Substitutions in a minibinder against an emp24/gp25L/p24 family protein

The site on this emp24/gp25L/p24 family protein from Lachnospiraceae is chemically mixed. Its strands and loops place aromatic and aliphatic side chains among acidic ones, so a binder must cover nonpolar surface without leaving buried polar groups unpaired. All structures and binding effects described here are computed predictions, not measurements.

Target sequence, possibly a single domain of the protein: MDTDFYNIAFEQMNSTHSHNIDMDAGESIKVKIISKSGKISVQVYNEDDQPVYRGDDVTDAEFEIQINEKGTYRLCVSGKKAKGHVIFSRCKEEKDIKNE

Starting minibinder, 93 residues: SLKITYNNDDDDDDNIYELRLYIKIDGKKITIDLTIIREGDFYDVSARVYVSNGLKTLSKDFNLGSFSVDVFKKSKSLTFSFKVPEDLLKSLN

Modelled complex:
Amino acid sequence: MDTDFYNIAFEQMNSTHSHNIDMDAGESIKVKIISKSGKISVQVYNEDDQPVYRGDDVTDAEFEIQINEKGTYRLCVSGKKAKGHVIFSRCKEEKDIKNE
Amino acid sequence: SLKITYNNDDDDDDNIYELRLYIKIDGKKITIDLTIIREGDFYDVSARVYVSNGLKTLSKDFNLGSFSVDVFKKSKSLTFSFKVPEDLLKSLN
């Protein structure tokens, strides 16, 4: 069931890569960024193409983006001479929807 | 790693929020200055981490990115975690 849903490593990236994932409300996207050189930018968009997260030239970081609305989210990673690693994971701590 | 939850449930319309956190690891004092700045529809989040052995202090800046205000309005909080780099801790021998 659960998988890393986007894991990208690069030595000298000058491009943009994206991946879509379906999320339920109450889940979170965990983002881990390792920037060794160059510039790494990360964006997350909801179904309406509205950004819920923007990171321009981010440093090493690990954080969670709480998802409040069910939908398909677009995860984007861009680089400028970028060397590093970006990992997106689904966090599923409260699964069995207990509250209605 | 450290988890930091920012709750903005008051009427302060200050565009800048700062939080300072202190811990000690292996005899070294660590200070984390967290800054959250609202820029339109996003909160810009950054941190500066200081590590001191009492004689010498080193610091590193972190750009944590921008988080949508709309996400924050629904959850009433902003949670993130980060790890103090091991290299920074080991630089103070």

Each variant is made from, and compared with, the best design so far, called the reference. The first reference is the starting design, which has no reliable pose on the target. Residues belong to the binder unless assigned to the target.

1. F42→A + L64→H + K74→M changes strand 4, strand 5 and helix 1, where none of the original residues has a dependable contact. Predicted engagement of the target wanes. The variant also lacks a reliable pose, so contacts cannot explain the decline, and the starting design remains the reference.

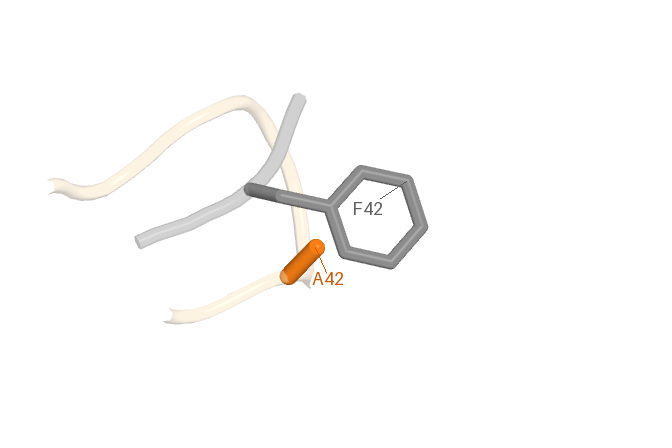
F42→A, with the old binder laid onto the new pose and no target residue near enough to draw; close-ups show old side chains gray, new ones orange and target residues blue. Only one of the repeated predictions is pictured each time, with dashes for its possible hydrogen bonds; the text counts only contacts that most of the models share.

2. F42→Y + F67→L alters two phenylalanines, on strands 4 and 5, with no established partners. The pair spares predicted affinity and is not kept. Y42 hydrogen-bonds to the backbone of target P51 and lies against target P51 and R54, while L67 meets target Y53. These contacts suit an aromatic hydroxyl and a nonpolar side chain, yet bring no clear gain.

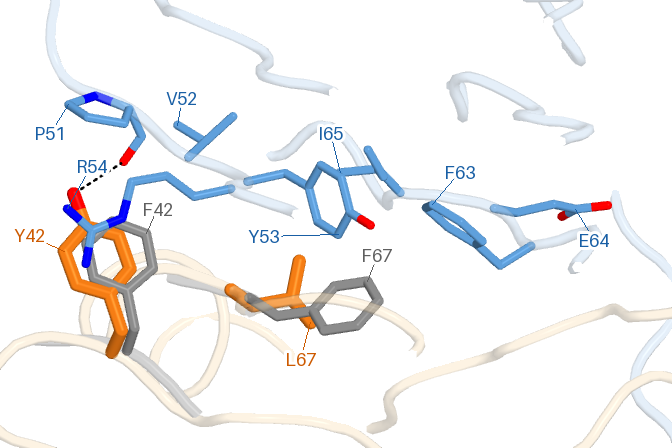
F42→Y + F67→L with target P51, V52, Y53, R54, F63, E64 and I65.

3. L64→F + F80→T + F82→Y replaces hydrophobic residues on strands 5 and 6, none with a known contact. It would seem that the set leaves predicted affinity where it was. Moving aromatic bulk among these positions yields no trustworthy pose, and the reference stands.

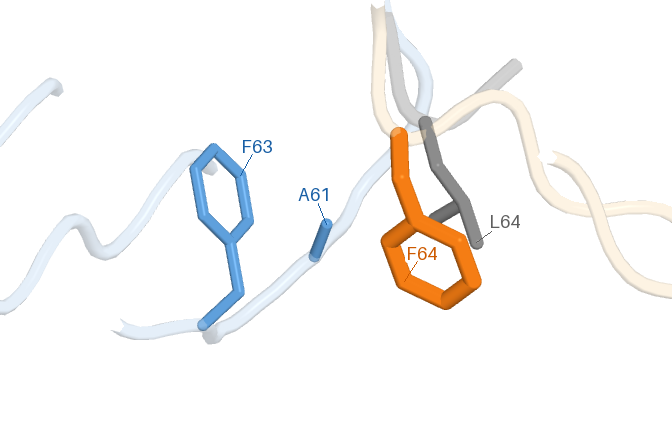
L64→F with target A61 and F63.

4. F42→Y + D61→P combines the strand 4 tyrosine with a proline in strand 5; neither old residue has a defined partner. The variant probably binds about equally, as modelled, and is set aside. Its pose is uncertain, so Y42 does not guarantee the contacts seen in variant 2.

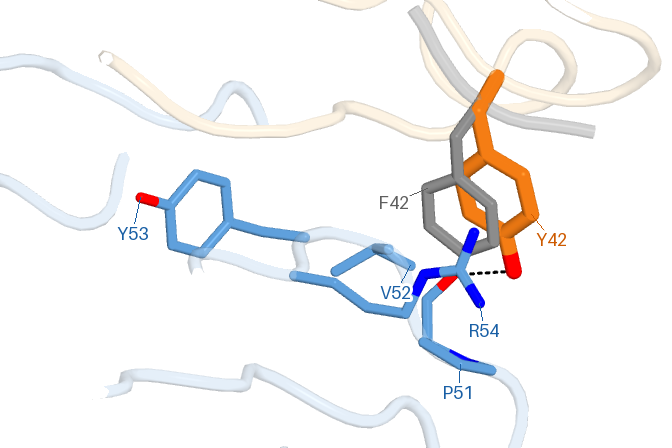
F42→Y with target P51, V52, Y53 and R54.

5. F62→Y + F67→W enlarges two strand 5 rings that have no assigned contacts. With both in place, predicted binding falls, and neither is retained. Tryptophan may be too bulky here, but no reliable pose supports that inference.

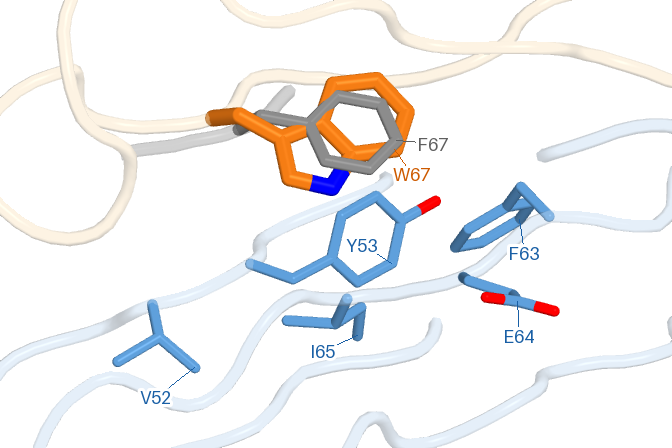
F67→W with target V52, Y53, F63, E64 and I65.

6. S59→V + S66→I exchanges two strand 5 serines, neither with a known partner, for branched nonpolar residues. Computed engagement of the target weakens, and the serines stay. Such residues generally favor strands, but here the placement remains unresolved and the loss unexplained.

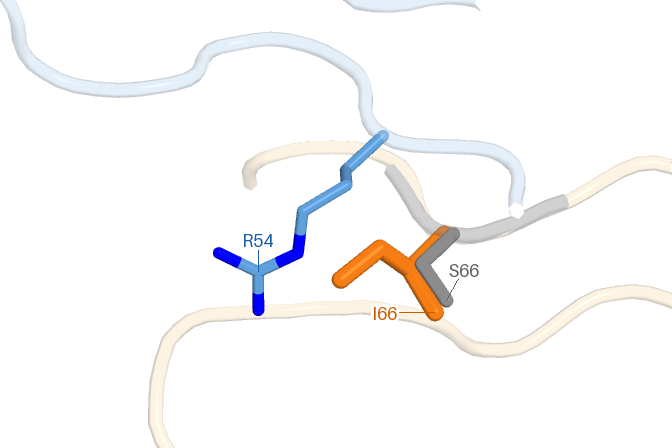
S66→I with target R54.

7. F62→Y + N63→V adds a hydroxyl and removes an amide at adjacent strand 5 positions without established contacts. These substitutions leave predicted affinity essentially intact and are not adopted. No dependable interface emerges. Since Y62 also occurs in variant 5, the decline there may owe more to W67.

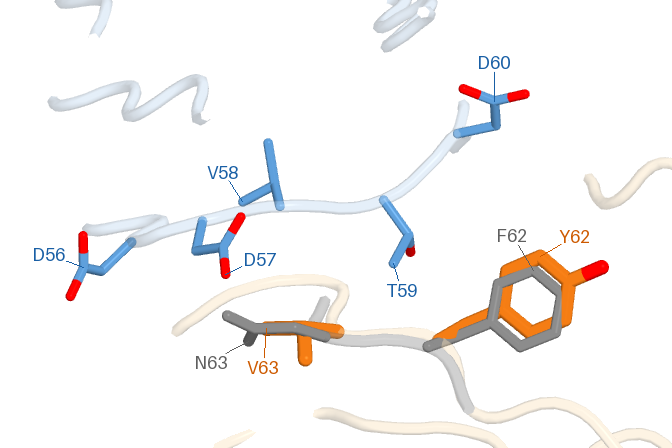
N63→V + F62→Y with target D56, D57, V58, T59 and D60.

8. L21→I + L64→G replaces leucines on strands 2 and 5, for which no contacts can be assigned. Modelled affinity would seem to stay where it was, and the reference is unchanged. Removing the side chain at position 64 does not settle the pose in this combination.

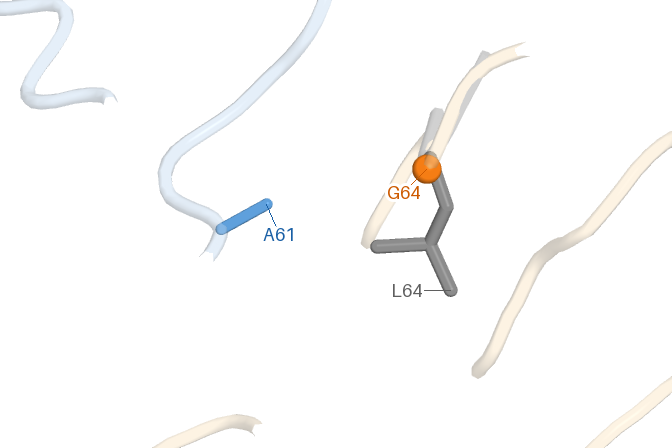
L64→G with target A61.

9. K60→L + F67→A removes a charge and a ring from strand 5, neither with a defined partner. The variant is predicted to bind worse and is dropped. Lost nonpolar surface at position 67 could contribute, although the docking is too uncertain to tell.

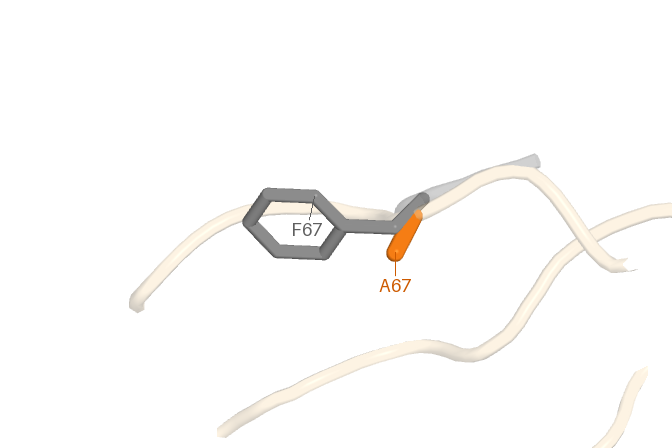
F67→A, with the old binder laid onto the new pose and no target residue within drawing range.

10. N63→A + F67→S + F80→I shrinks three side chains on strands 5 and 6, again without known contacts. With these in place, computed binding falls, and the reference holds. No credible pose appears. As in variant 9, a small residue at position 67 accompanies a decline, but the other substitutions could be responsible.

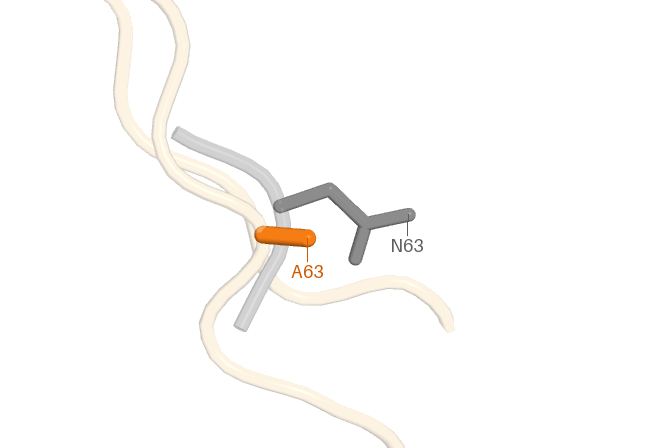
N63→A, with the old binder laid onto the new pose and no target residue close enough to show.

11. F42→I + F82→I + K83→E replaces rings on strands 4 and 6 and reverses a loop charge; the old residues have no established partners. Predicted engagement wanes, and the set is discarded. Glutamate could be unwelcome near this acidic site, or the rings could be missed, but no reliable pose distinguishes these possibilities.

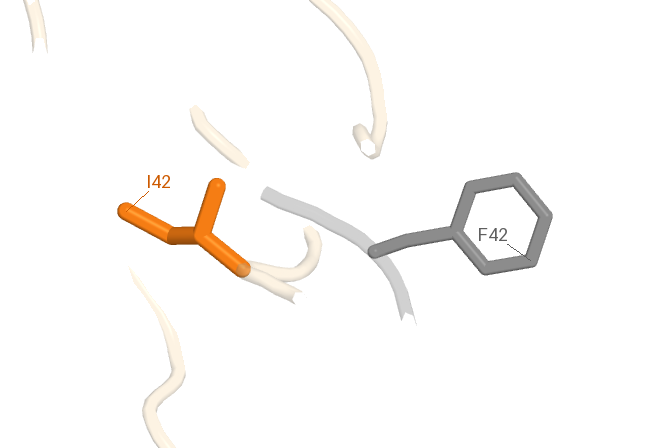
F42→I, with the old binder laid onto the new pose and no nearby target residue to draw.

12. F67→Y + V71→Q + S81→V changes strand 5, helix 1 and strand 6 at positions with no assigned contacts. The combination spares modelled affinity and is not carried forward. The pose stays uncertain, so no contacts account for the result.

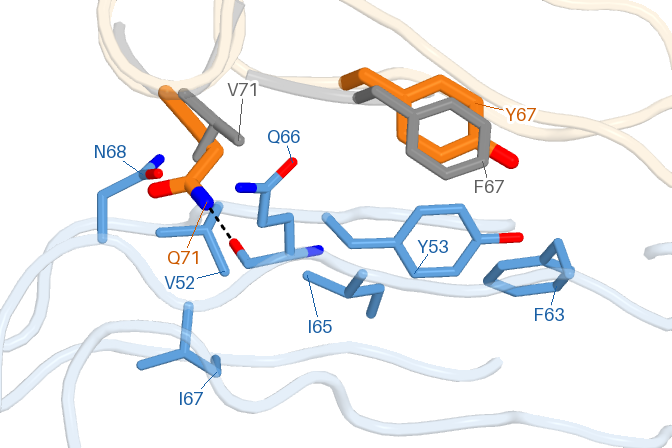
F67→Y + V71→Q with target V52, Y53, F63, I65, Q66, I67 and N68.

13. L64→A + S81→T shortens a strand 5 side chain and adds a methyl group on strand 6, where neither old residue has a dependable contact. It would seem that the pair leaves predicted affinity much higher, and this variant becomes the reference. A defined pose appears: the A64 backbone hydrogen-bonds to target Y53, and T81 pairs backbone to backbone with target E62. Alanine may allow a close approach without glycine's flexibility, while threonine may favor a strand and keep the hydroxyl that valine lacks. That reading fits the lack of gain with H64, F64, G64 and V81, but neither substitution is tested alone.

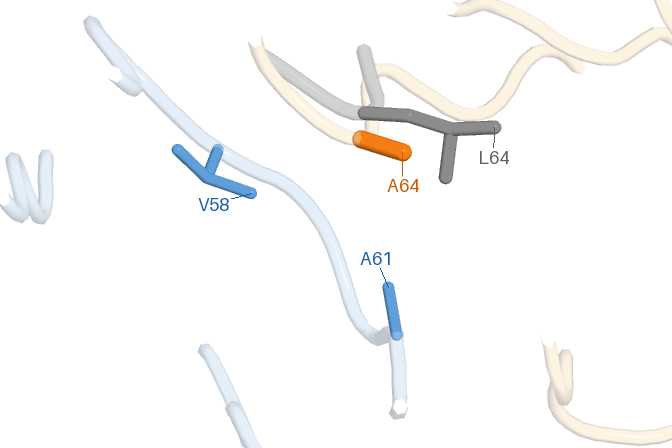
L64→A with target V58 and A61.

14. I25→Y + K83→P + S91→A alters strand 2, a loop and helix 2. I25 and S91 have no persistent target contact, whereas K83 rests against target D60 and forms a salt bridge with it. The variant is predicted to bind far better and becomes the reference. P83 still touches target D60, without the salt bridge, while Y25 and A91 make no steady contact. Elsewhere, F62 now meets target D60, and the K74 backbone hydrogen-bonds to target Q66. Proline may stiffen the loop and alanine may stabilize its helix, but their shares cannot be separated from that of Y25.

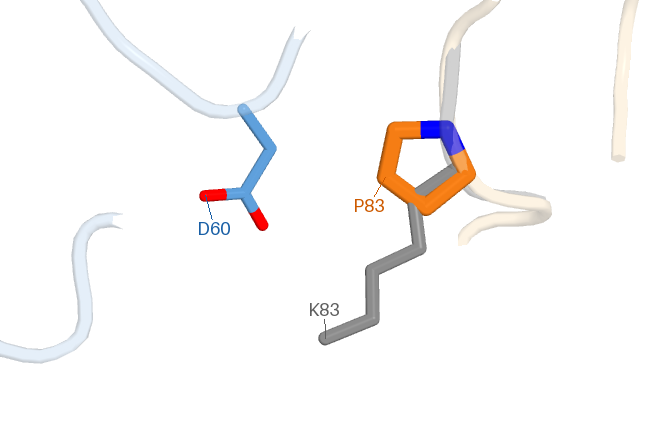
K83→P with target D60.

15. Y22→T + V69→E changes residues on strand 2 and helix 1 that have no lasting target contact. With both in place, predicted binding rises, and the variant becomes the reference. Neither new residue contacts the target steadily, but D70 gains a hydrogen bond to target N68. The effect is presumably indirect, perhaps through a shift of helix 1 around E69.

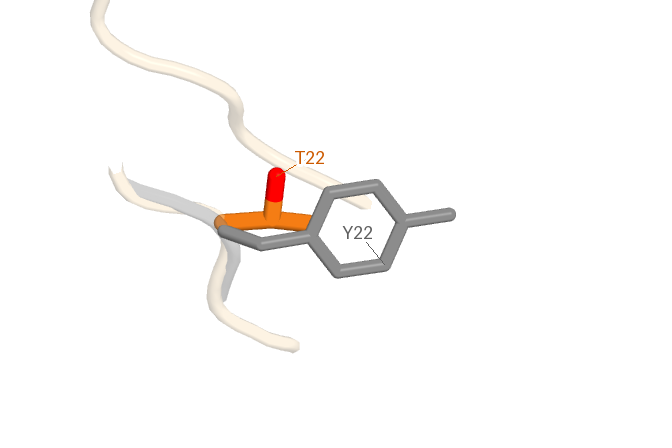
Y22→T, with no target residue near enough to draw.

16. F67→V + F82→E replaces a strand 5 ring lying against target Y53 and F63 and a strand 6 ring covering target A61. Predicted engagement drops sharply, and the reference is retained. The reliable pose is lost. Valine probably cannot span the two target aromatics, and glutamate would put a charge on a nonpolar contact near target D60 and E62. Either change, or both, could cause the loss.

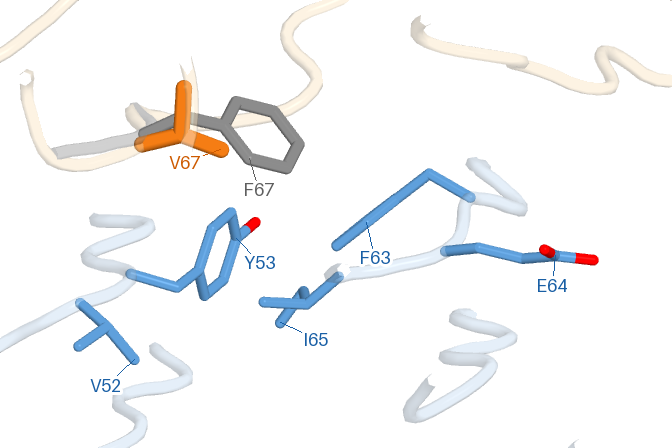
F67→V with target V52, Y53, F63, E64 and I65.

The best design overall is variant 15, carrying Y22→T + I25→Y + L64→A + V69→E + S81→T + K83→P + S91→A. It has a confidently modelled interface and is predicted to bind far better than the start.

Final sequence: SLKITYNNDDDDDDNIYELRLTIKYDGKKITIDLTIIREGDFYDVSARVYVSNGLKTLSKDFNAGSFSEDVFKKSKSLTFTFPVPEDLLKALN

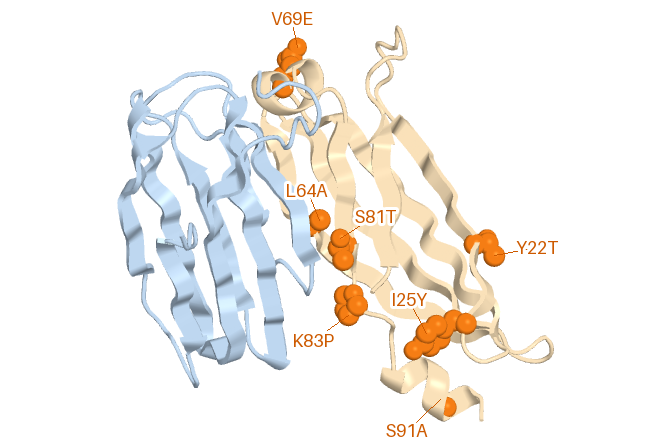
The final complex, with the target pale blue, the binder pale orange and side chains that differ from the start as orange spheres.

The predictions favor a binder that pairs its strands with the target backbone: N63 with target T59, S66 with target R54, S68 with target V52, and T81 with target E62. Alanine at 64 and threonine at 81 are favored as a pair. Polar side chains add further anchors, with the N63 amide reaching the backbone of target D56 and D57, and D70 bonding to target N68.

Nonpolar side chains supply most of the remaining contact. F67 covers target Y53 and F63, F80 meets target F63, F82 meets target A61, F42 lies on target P51 and R54, and V71 touches target I65. F62 and P83 flank target D60, where a salt bridge appears dispensable. The predictions favor keeping these rings, and argue against small residues or tryptophan at 67, nonaromatic residues at 42 and 82, and glutamate at 82 in particular. Each of these cautions rests on combined substitutions, so none is established for a single position.